The binder covers a face of several strands and their neighboring loops on an immunity 53 family protein from Alteromonadales. The binder is a nanobody, and both chains are numbered sequentially, without an antibody scheme.

Target: MSNIVEIQEWFLSQCDEDWEHSYGIKIETLDNPGWRIEIDLSETLLENAVFEPVQLDYESDNNWLTCFVEDNKFKCACGPTMLDKGFELFLKWSKGI

Starting nanobody: QVQLQESGGGLVQAGGSLRLSCVASGRISSSNQMVWFRQAPGKERKFVAAILLEQTMYAESVKGRFTISRDNAKNTVHLQMNSLKPEDTAVYYCHSLDFDDAKQYWGKGTQVTVSS

Every structure and binding effect here is computed, not measured. Each step makes one or two swaps in the template, the best design so far.

## Step 1

Q: What does M57Y do in CDR2?

A: It is predicted to impair binding. Met57 lies against the target's Gln55, whereas the tyrosine variant cannot be placed reliably, perhaps because a rigid ring fits less easily.

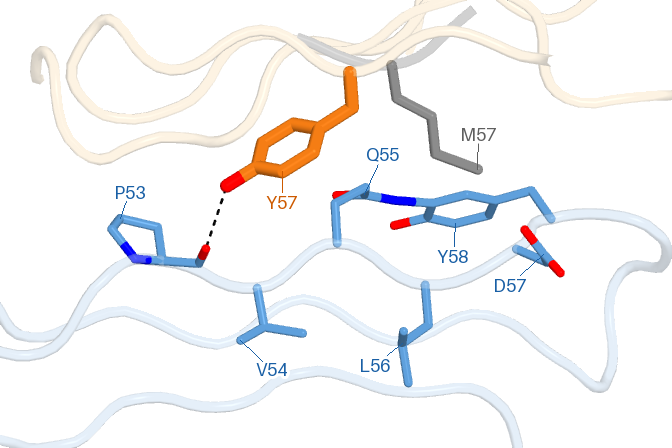
M57Y near target Gln55, with the old side chain gray, the new orange and target residues blue. Here and below, any dashes link polar atoms that lie close in one sampled model; a bond that most other predictions lack is treated as absent in the text.

## Step 2

Q: How does Q104T fare in CDR3?

A: Computed binding goes up, and the template takes Thr104. Like glutamine, threonine touches the target's Asn32, but it adds a hydrogen bond there. That seems to outweigh the contacts lost by binder Leu97 and Ala102.

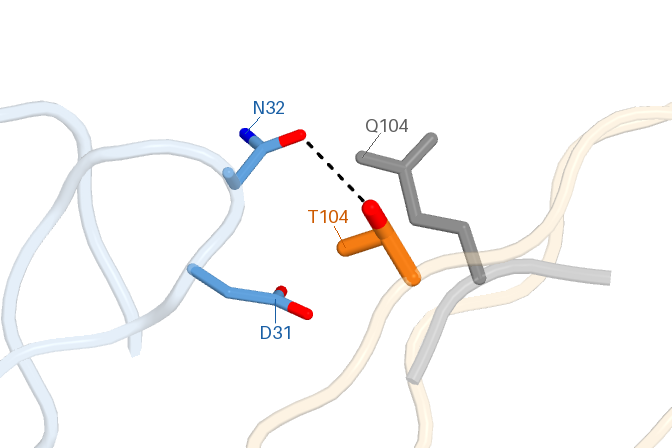
Q104T beside target Asp31 and Asn32.

## Step 3

Q: What follows from L52S in CDR2 with K103R in CDR3?

A: The pair is predicted to stabilize the complex, and both swaps stay. Ser52 gives up leucine's contact with target Gln55, keeps Phe68 and hydrogen-bonds to Glu70. Arg103 forms a salt bridge with target Asp31, which lysine only grazed. The pose shifts, moving binder Gln33's hydrogen bond to target Thr66. Neither swap can be credited alone.

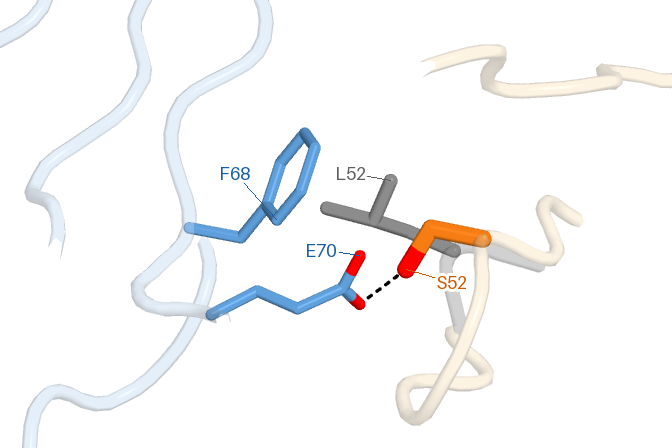
L52S by target Phe68 and Glu70, with the old binder overlaid on the new pose.

## Step 4

Q: What if CDR2 takes S52L and Q55S?

A: This is a poorer predicted binder. Leu52 regains target Gln55 but cannot hydrogen-bond to Glu70. Ser55 touches target Pro53 in place of glutamine's bond to the Val69 backbone. The pose shifts, and these lost bonds may explain the decline.

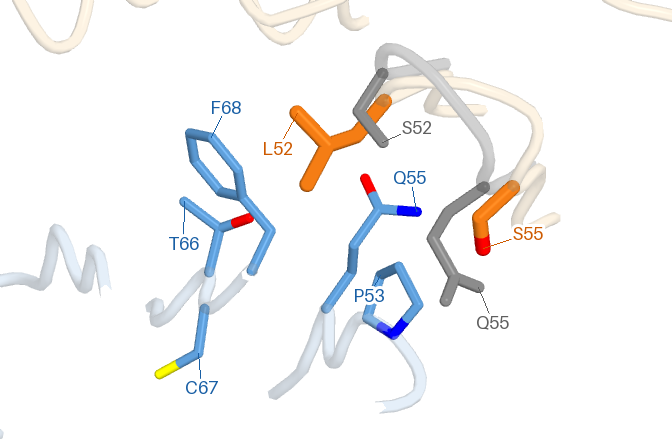
S52L and Q55S near target Pro53 and Phe68, with the old binder overlaid on the new pose.

## Step 5

Q: How do L53K in CDR2 and L97F in CDR3 perform?

A: Computed binding goes down. Lys53 keeps leucine's contacts with target Glu70 and adds a salt bridge to Asp71, while Phe97 still touches Leu30 and Ala77. The cost may lie elsewhere: binder Glu54 nears the like-charged Asp71, and Arg103 loses its packing against target Asp31.

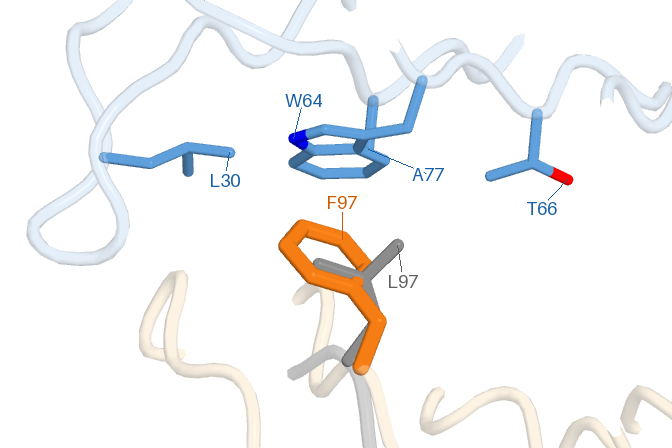
L97F among target Leu30, Trp64, Thr66 and Ala77.

## Step 6

Q: What comes of D100W and A102M in CDR3?

A: They are predicted to destabilize the complex severely. In the template, Asp100 skims target Arg36 and Ala102 pairs backbones with Asp31. The variant has no dependable pose, so crowding by the larger side chains is only a guess.

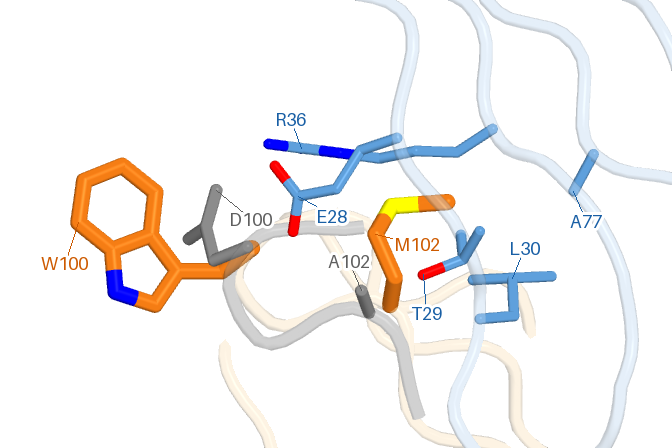
D100W and A102M near target Leu30 and Arg36, overlaid on the earlier pose.

## Step 7

Q: What about Q55V in CDR2 with A102N in CDR3?

A: Computed binding holds about level, and the template stays. Val55 trades a hydrogen bond to target Val69 for nonpolar contact with Pro53 and Phe68. Asn102 keeps the backbone bond to target Asp31 and adds bonds to Glu28 and Arg36. Lost framework contacts with target Tyr58 may offset these gains.

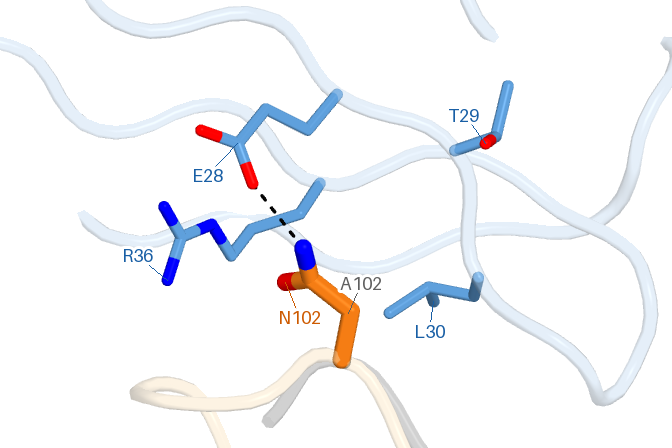
A102N beside target Glu28, Leu30 and Arg36.

## Step 8

Q: Where do Q33L in CDR1 and L97I in CDR3 lead?

A: Predicted binding is essentially unchanged, so neither is kept. Leu33 retains target Phe68 but loses Thr66, and Ile97 retains Leu30 but loses Ala77. New hydrogen bonds from framework Glu44 to target Ser60 and Asp61 may compensate.

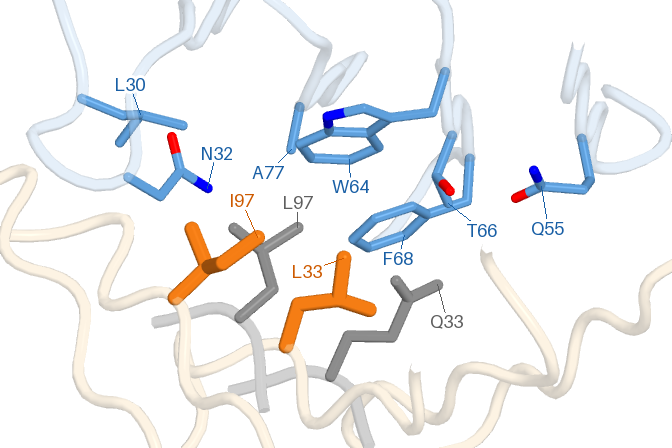
Q33L and L97I near target Leu30, Thr66 and Phe68.

## Step 9

Q: What is the effect of S52D in CDR2 plus L97M in CDR3?

A: Computed binding falls steeply, and no trustworthy pose emerges. Ser52 hydrogen-bonds to target Glu70, so an aspartate there plausibly meets repulsion. Methionine's share, replacing the leucine against target Leu30 and Ala77, is unknown.

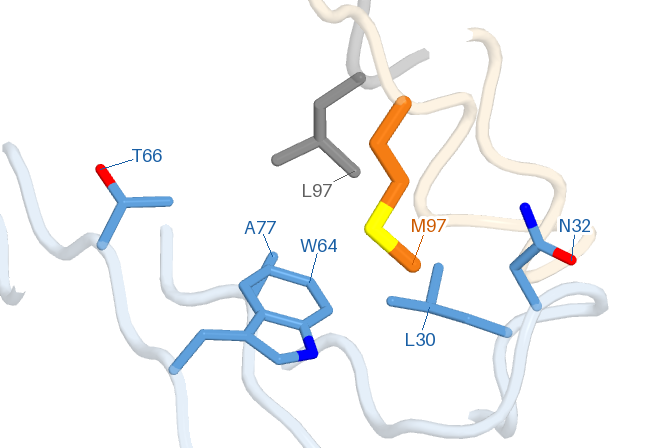
L97M near target Leu30 and Ala77, overlaid on the earlier pose.

## Step 10

Q: How does the design respond to Q33R in CDR1 and T104S in CDR3?

A: It becomes a much poorer predicted binder. Arg33 abandons target Thr66 and Phe68 and only brushes Trp64. Ser104 still touches target Asn32 but hydrogen-bonds to Asp31 instead. The pose shifts, perhaps because a long, charged side chain fits badly where glutamine and leucine both sit.

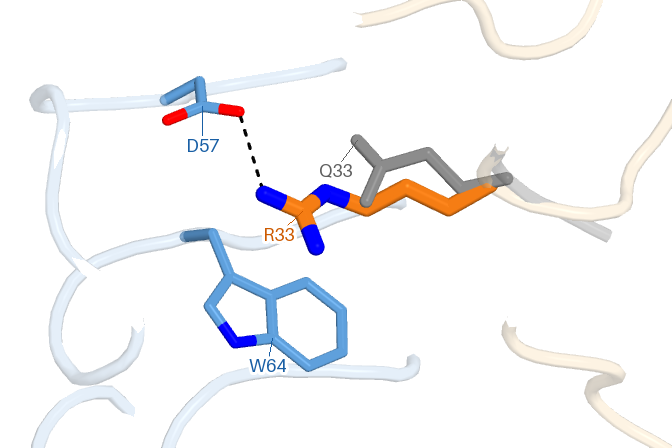
Q33R near target Asp57 and Trp64, with the old binder overlaid on the new pose.

## Step 11

Q: What happens with L53V and M57K in CDR2?

A: They are predicted to impair binding greatly, leaving the pose uncertain. In the template, Leu53 meets target Glu70, and Met57 rests on Pro53 and Phe68. That nonpolar patch probably disfavors lysine's charge, though valine may also contribute.

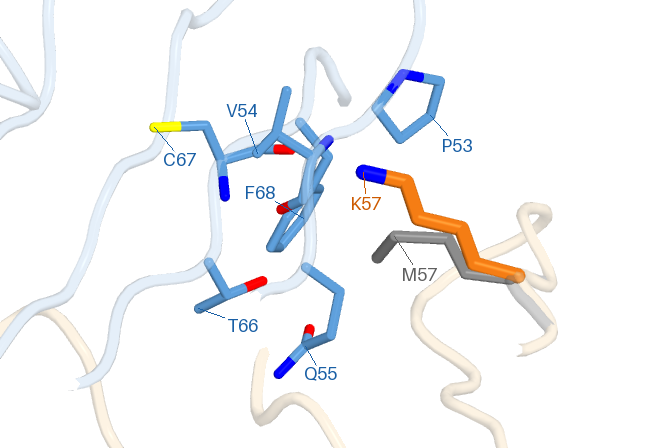
M57K near target Pro53 and Phe68, overlaid on the earlier pose.

## Step 12

Q: What do Q55S in CDR2 and T104K in CDR3 bring?

A: Computed binding drops sharply, with no reliable placement. The swaps remove side chains that hydrogen-bond to target Val69 and Asn32. Lysine may be too long for threonine's spot, but its effect is not isolated.

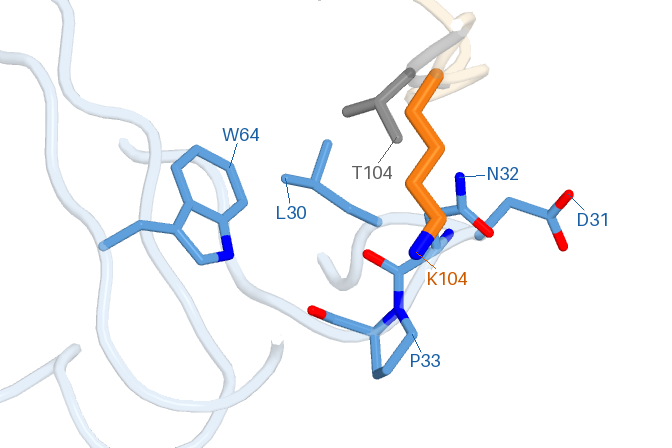
T104K near target Asp31 and Asn32, overlaid on the earlier pose.

## Step 13

Q: How do S31L in CDR1 and F99Y in CDR3 turn out?

A: The variant is a far poorer predicted binder and lacks a convincing pose. Binder Ser31 hardly reaches target Lys75, but Phe99 nestles among Arg36, Glu38, Phe68, Lys75, Cys76 and Ala77. So enclosed a site may not welcome an extra hydroxyl.

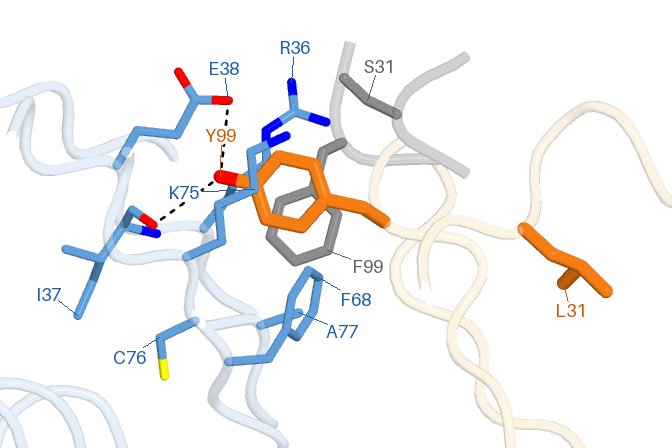
F99Y and S31L, with target Arg36, Glu38, Phe68 and Lys75.

## Step 14

Q: What results from L97P and R103V in CDR3?

A: Together they are predicted to destabilize the complex strongly. The binder sits differently, with Pro97 on target Phe68 instead of Leu30 and Ala77. Val103 cannot form arginine's salt bridge to target Asp31, and proline may also distort the loop.

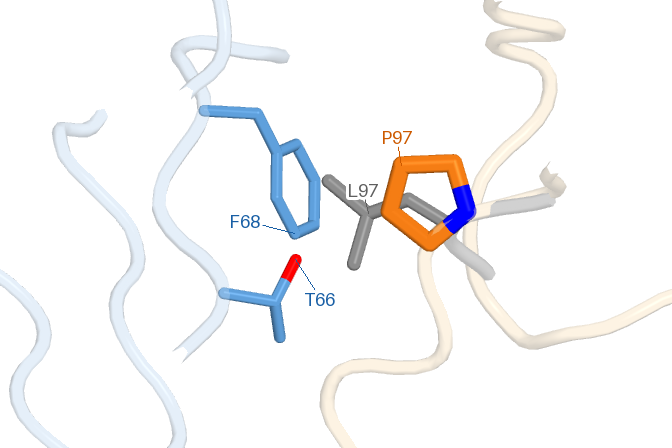
L97P near target Thr66 and Phe68, with the old binder overlaid on the new pose.

## Step 15

Q: What do D101T and A102G do in CDR3?

A: They are predicted to improve binding, and both join the template. Asp101 had no lasting contact, Thr101 just grazes target Arg36, and Gly102 keeps alanine's backbone bond to Asp31. These local contacts explain little. A more flexible loop may help the framework settle, since its Lys46 gains a salt bridge to target Glu59 and Phe47 meets Asp57.

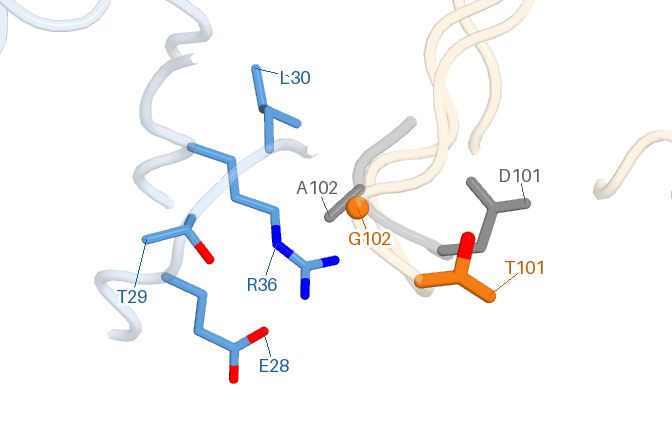
D101T and A102G near target Leu30 and Arg36.

## Step 16

Q: What if S52L in CDR2 accompanies F99Y in CDR3?

A: Computed binding goes down a long way. Leu52 again forfeits the hydrogen bond to target Glu70. Tyr99 keeps most of phenylalanine's neighbors and bonds to target Glu38, but loses the backbone bond to Arg36 as the pose shifts. Either swap could be responsible.

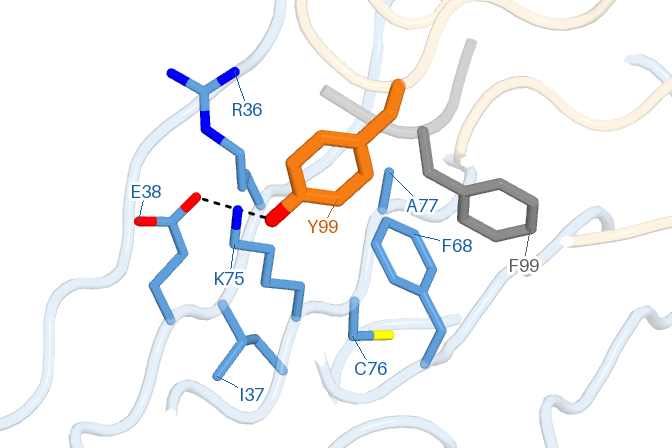
F99Y among target Arg36, Glu38 and Phe68, with the old binder overlaid on the new pose.

## Step 17

Q: How do L97W and G102R play out in CDR3?

A: They give a poorer predicted binder. Arg102 adds a salt bridge to target Glu28 and hydrogen bonds to Thr29. However, Trp97 exchanges target Leu30 and Trp64 for Thr66, and the framework's salt bridge to Glu59 disappears. The losses apparently outweigh the gains.

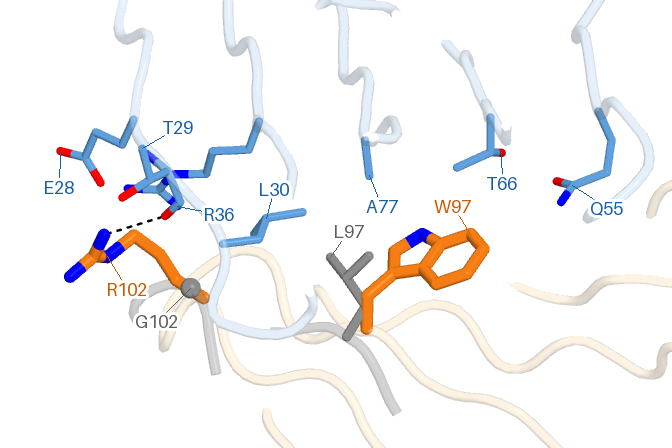
G102R and L97W near target Glu28, Thr29, Thr66 and Ala77.

## Step 18

Q: What follows from D100E and R103Y in CDR3?

A: The pair is predicted to impair binding heavily. Glu100 keeps aspartate's backbone bond to target Arg36 and adds a salt bridge. Tyr103 lies against target Asp31 and Asn32 without arginine's charge pairing. Losing that, along with binder Lys46's bridge to target Glu59, is the likely cost.

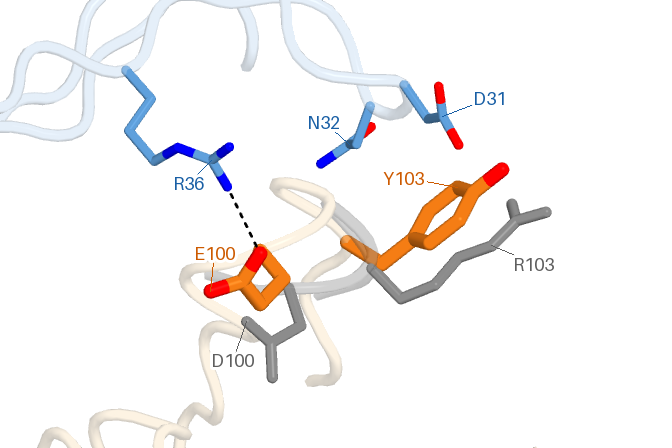
D100E and R103Y by target Asp31, Asn32 and Arg36, with the old binder overlaid on the new pose.

## What the target wants

The best design is the template from step 15, carrying L52S, D101T, A102G, K103R and Q104T. It is a far better predicted binder than the start, with a moderately confident modelled interface.

Final nanobody: QVQLQESGGGLVQAGGSLRLSCVASGRISSSNQMVWFRQAPGKERKFVAAISLEQTMYAESVKGRFTISRDNAKNTVHLQMNSLKPEDTAVYYCHSLDFDTGRTYWGKGTQVTVSS

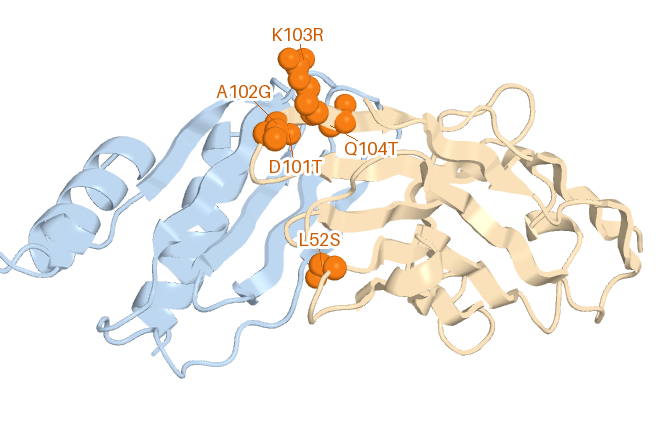
The final complex, target pale blue and binder pale orange, with changed side chains as orange spheres.

The predictions favor a CDR3 anchored by Phe99, enclosed between target Arg36, Phe68 and their neighbors, with mid-sized, nonpolar Leu97 on target Leu30, Trp64 and Ala77. Along the target's Asp31 and Asn32 loop, they favor compact Gly102 after neutral Thr101, positive Arg103 and small, hydrogen-bonding Thr104, the only gain traced to a single swap.

In CDR2, they favor small, polar Ser52 facing target Glu70 and flexible, nonpolar Met57 on Pro53 and Phe68. Binder Gln33 and Gln55 supply hydrogen bonds, though designs with nonpolar replacements hold level. Framework Lys46 and Phe47 extend the interface to target Glu59 and Asp57.

The predictions argue against leucine or aspartate at binder position 52, positive charge at 33 or 57, rings at 57 or 97, tyrosine at 99 and removing the charge at 103. Most of this evidence comes from paired swaps, so individual blame remains uncertain.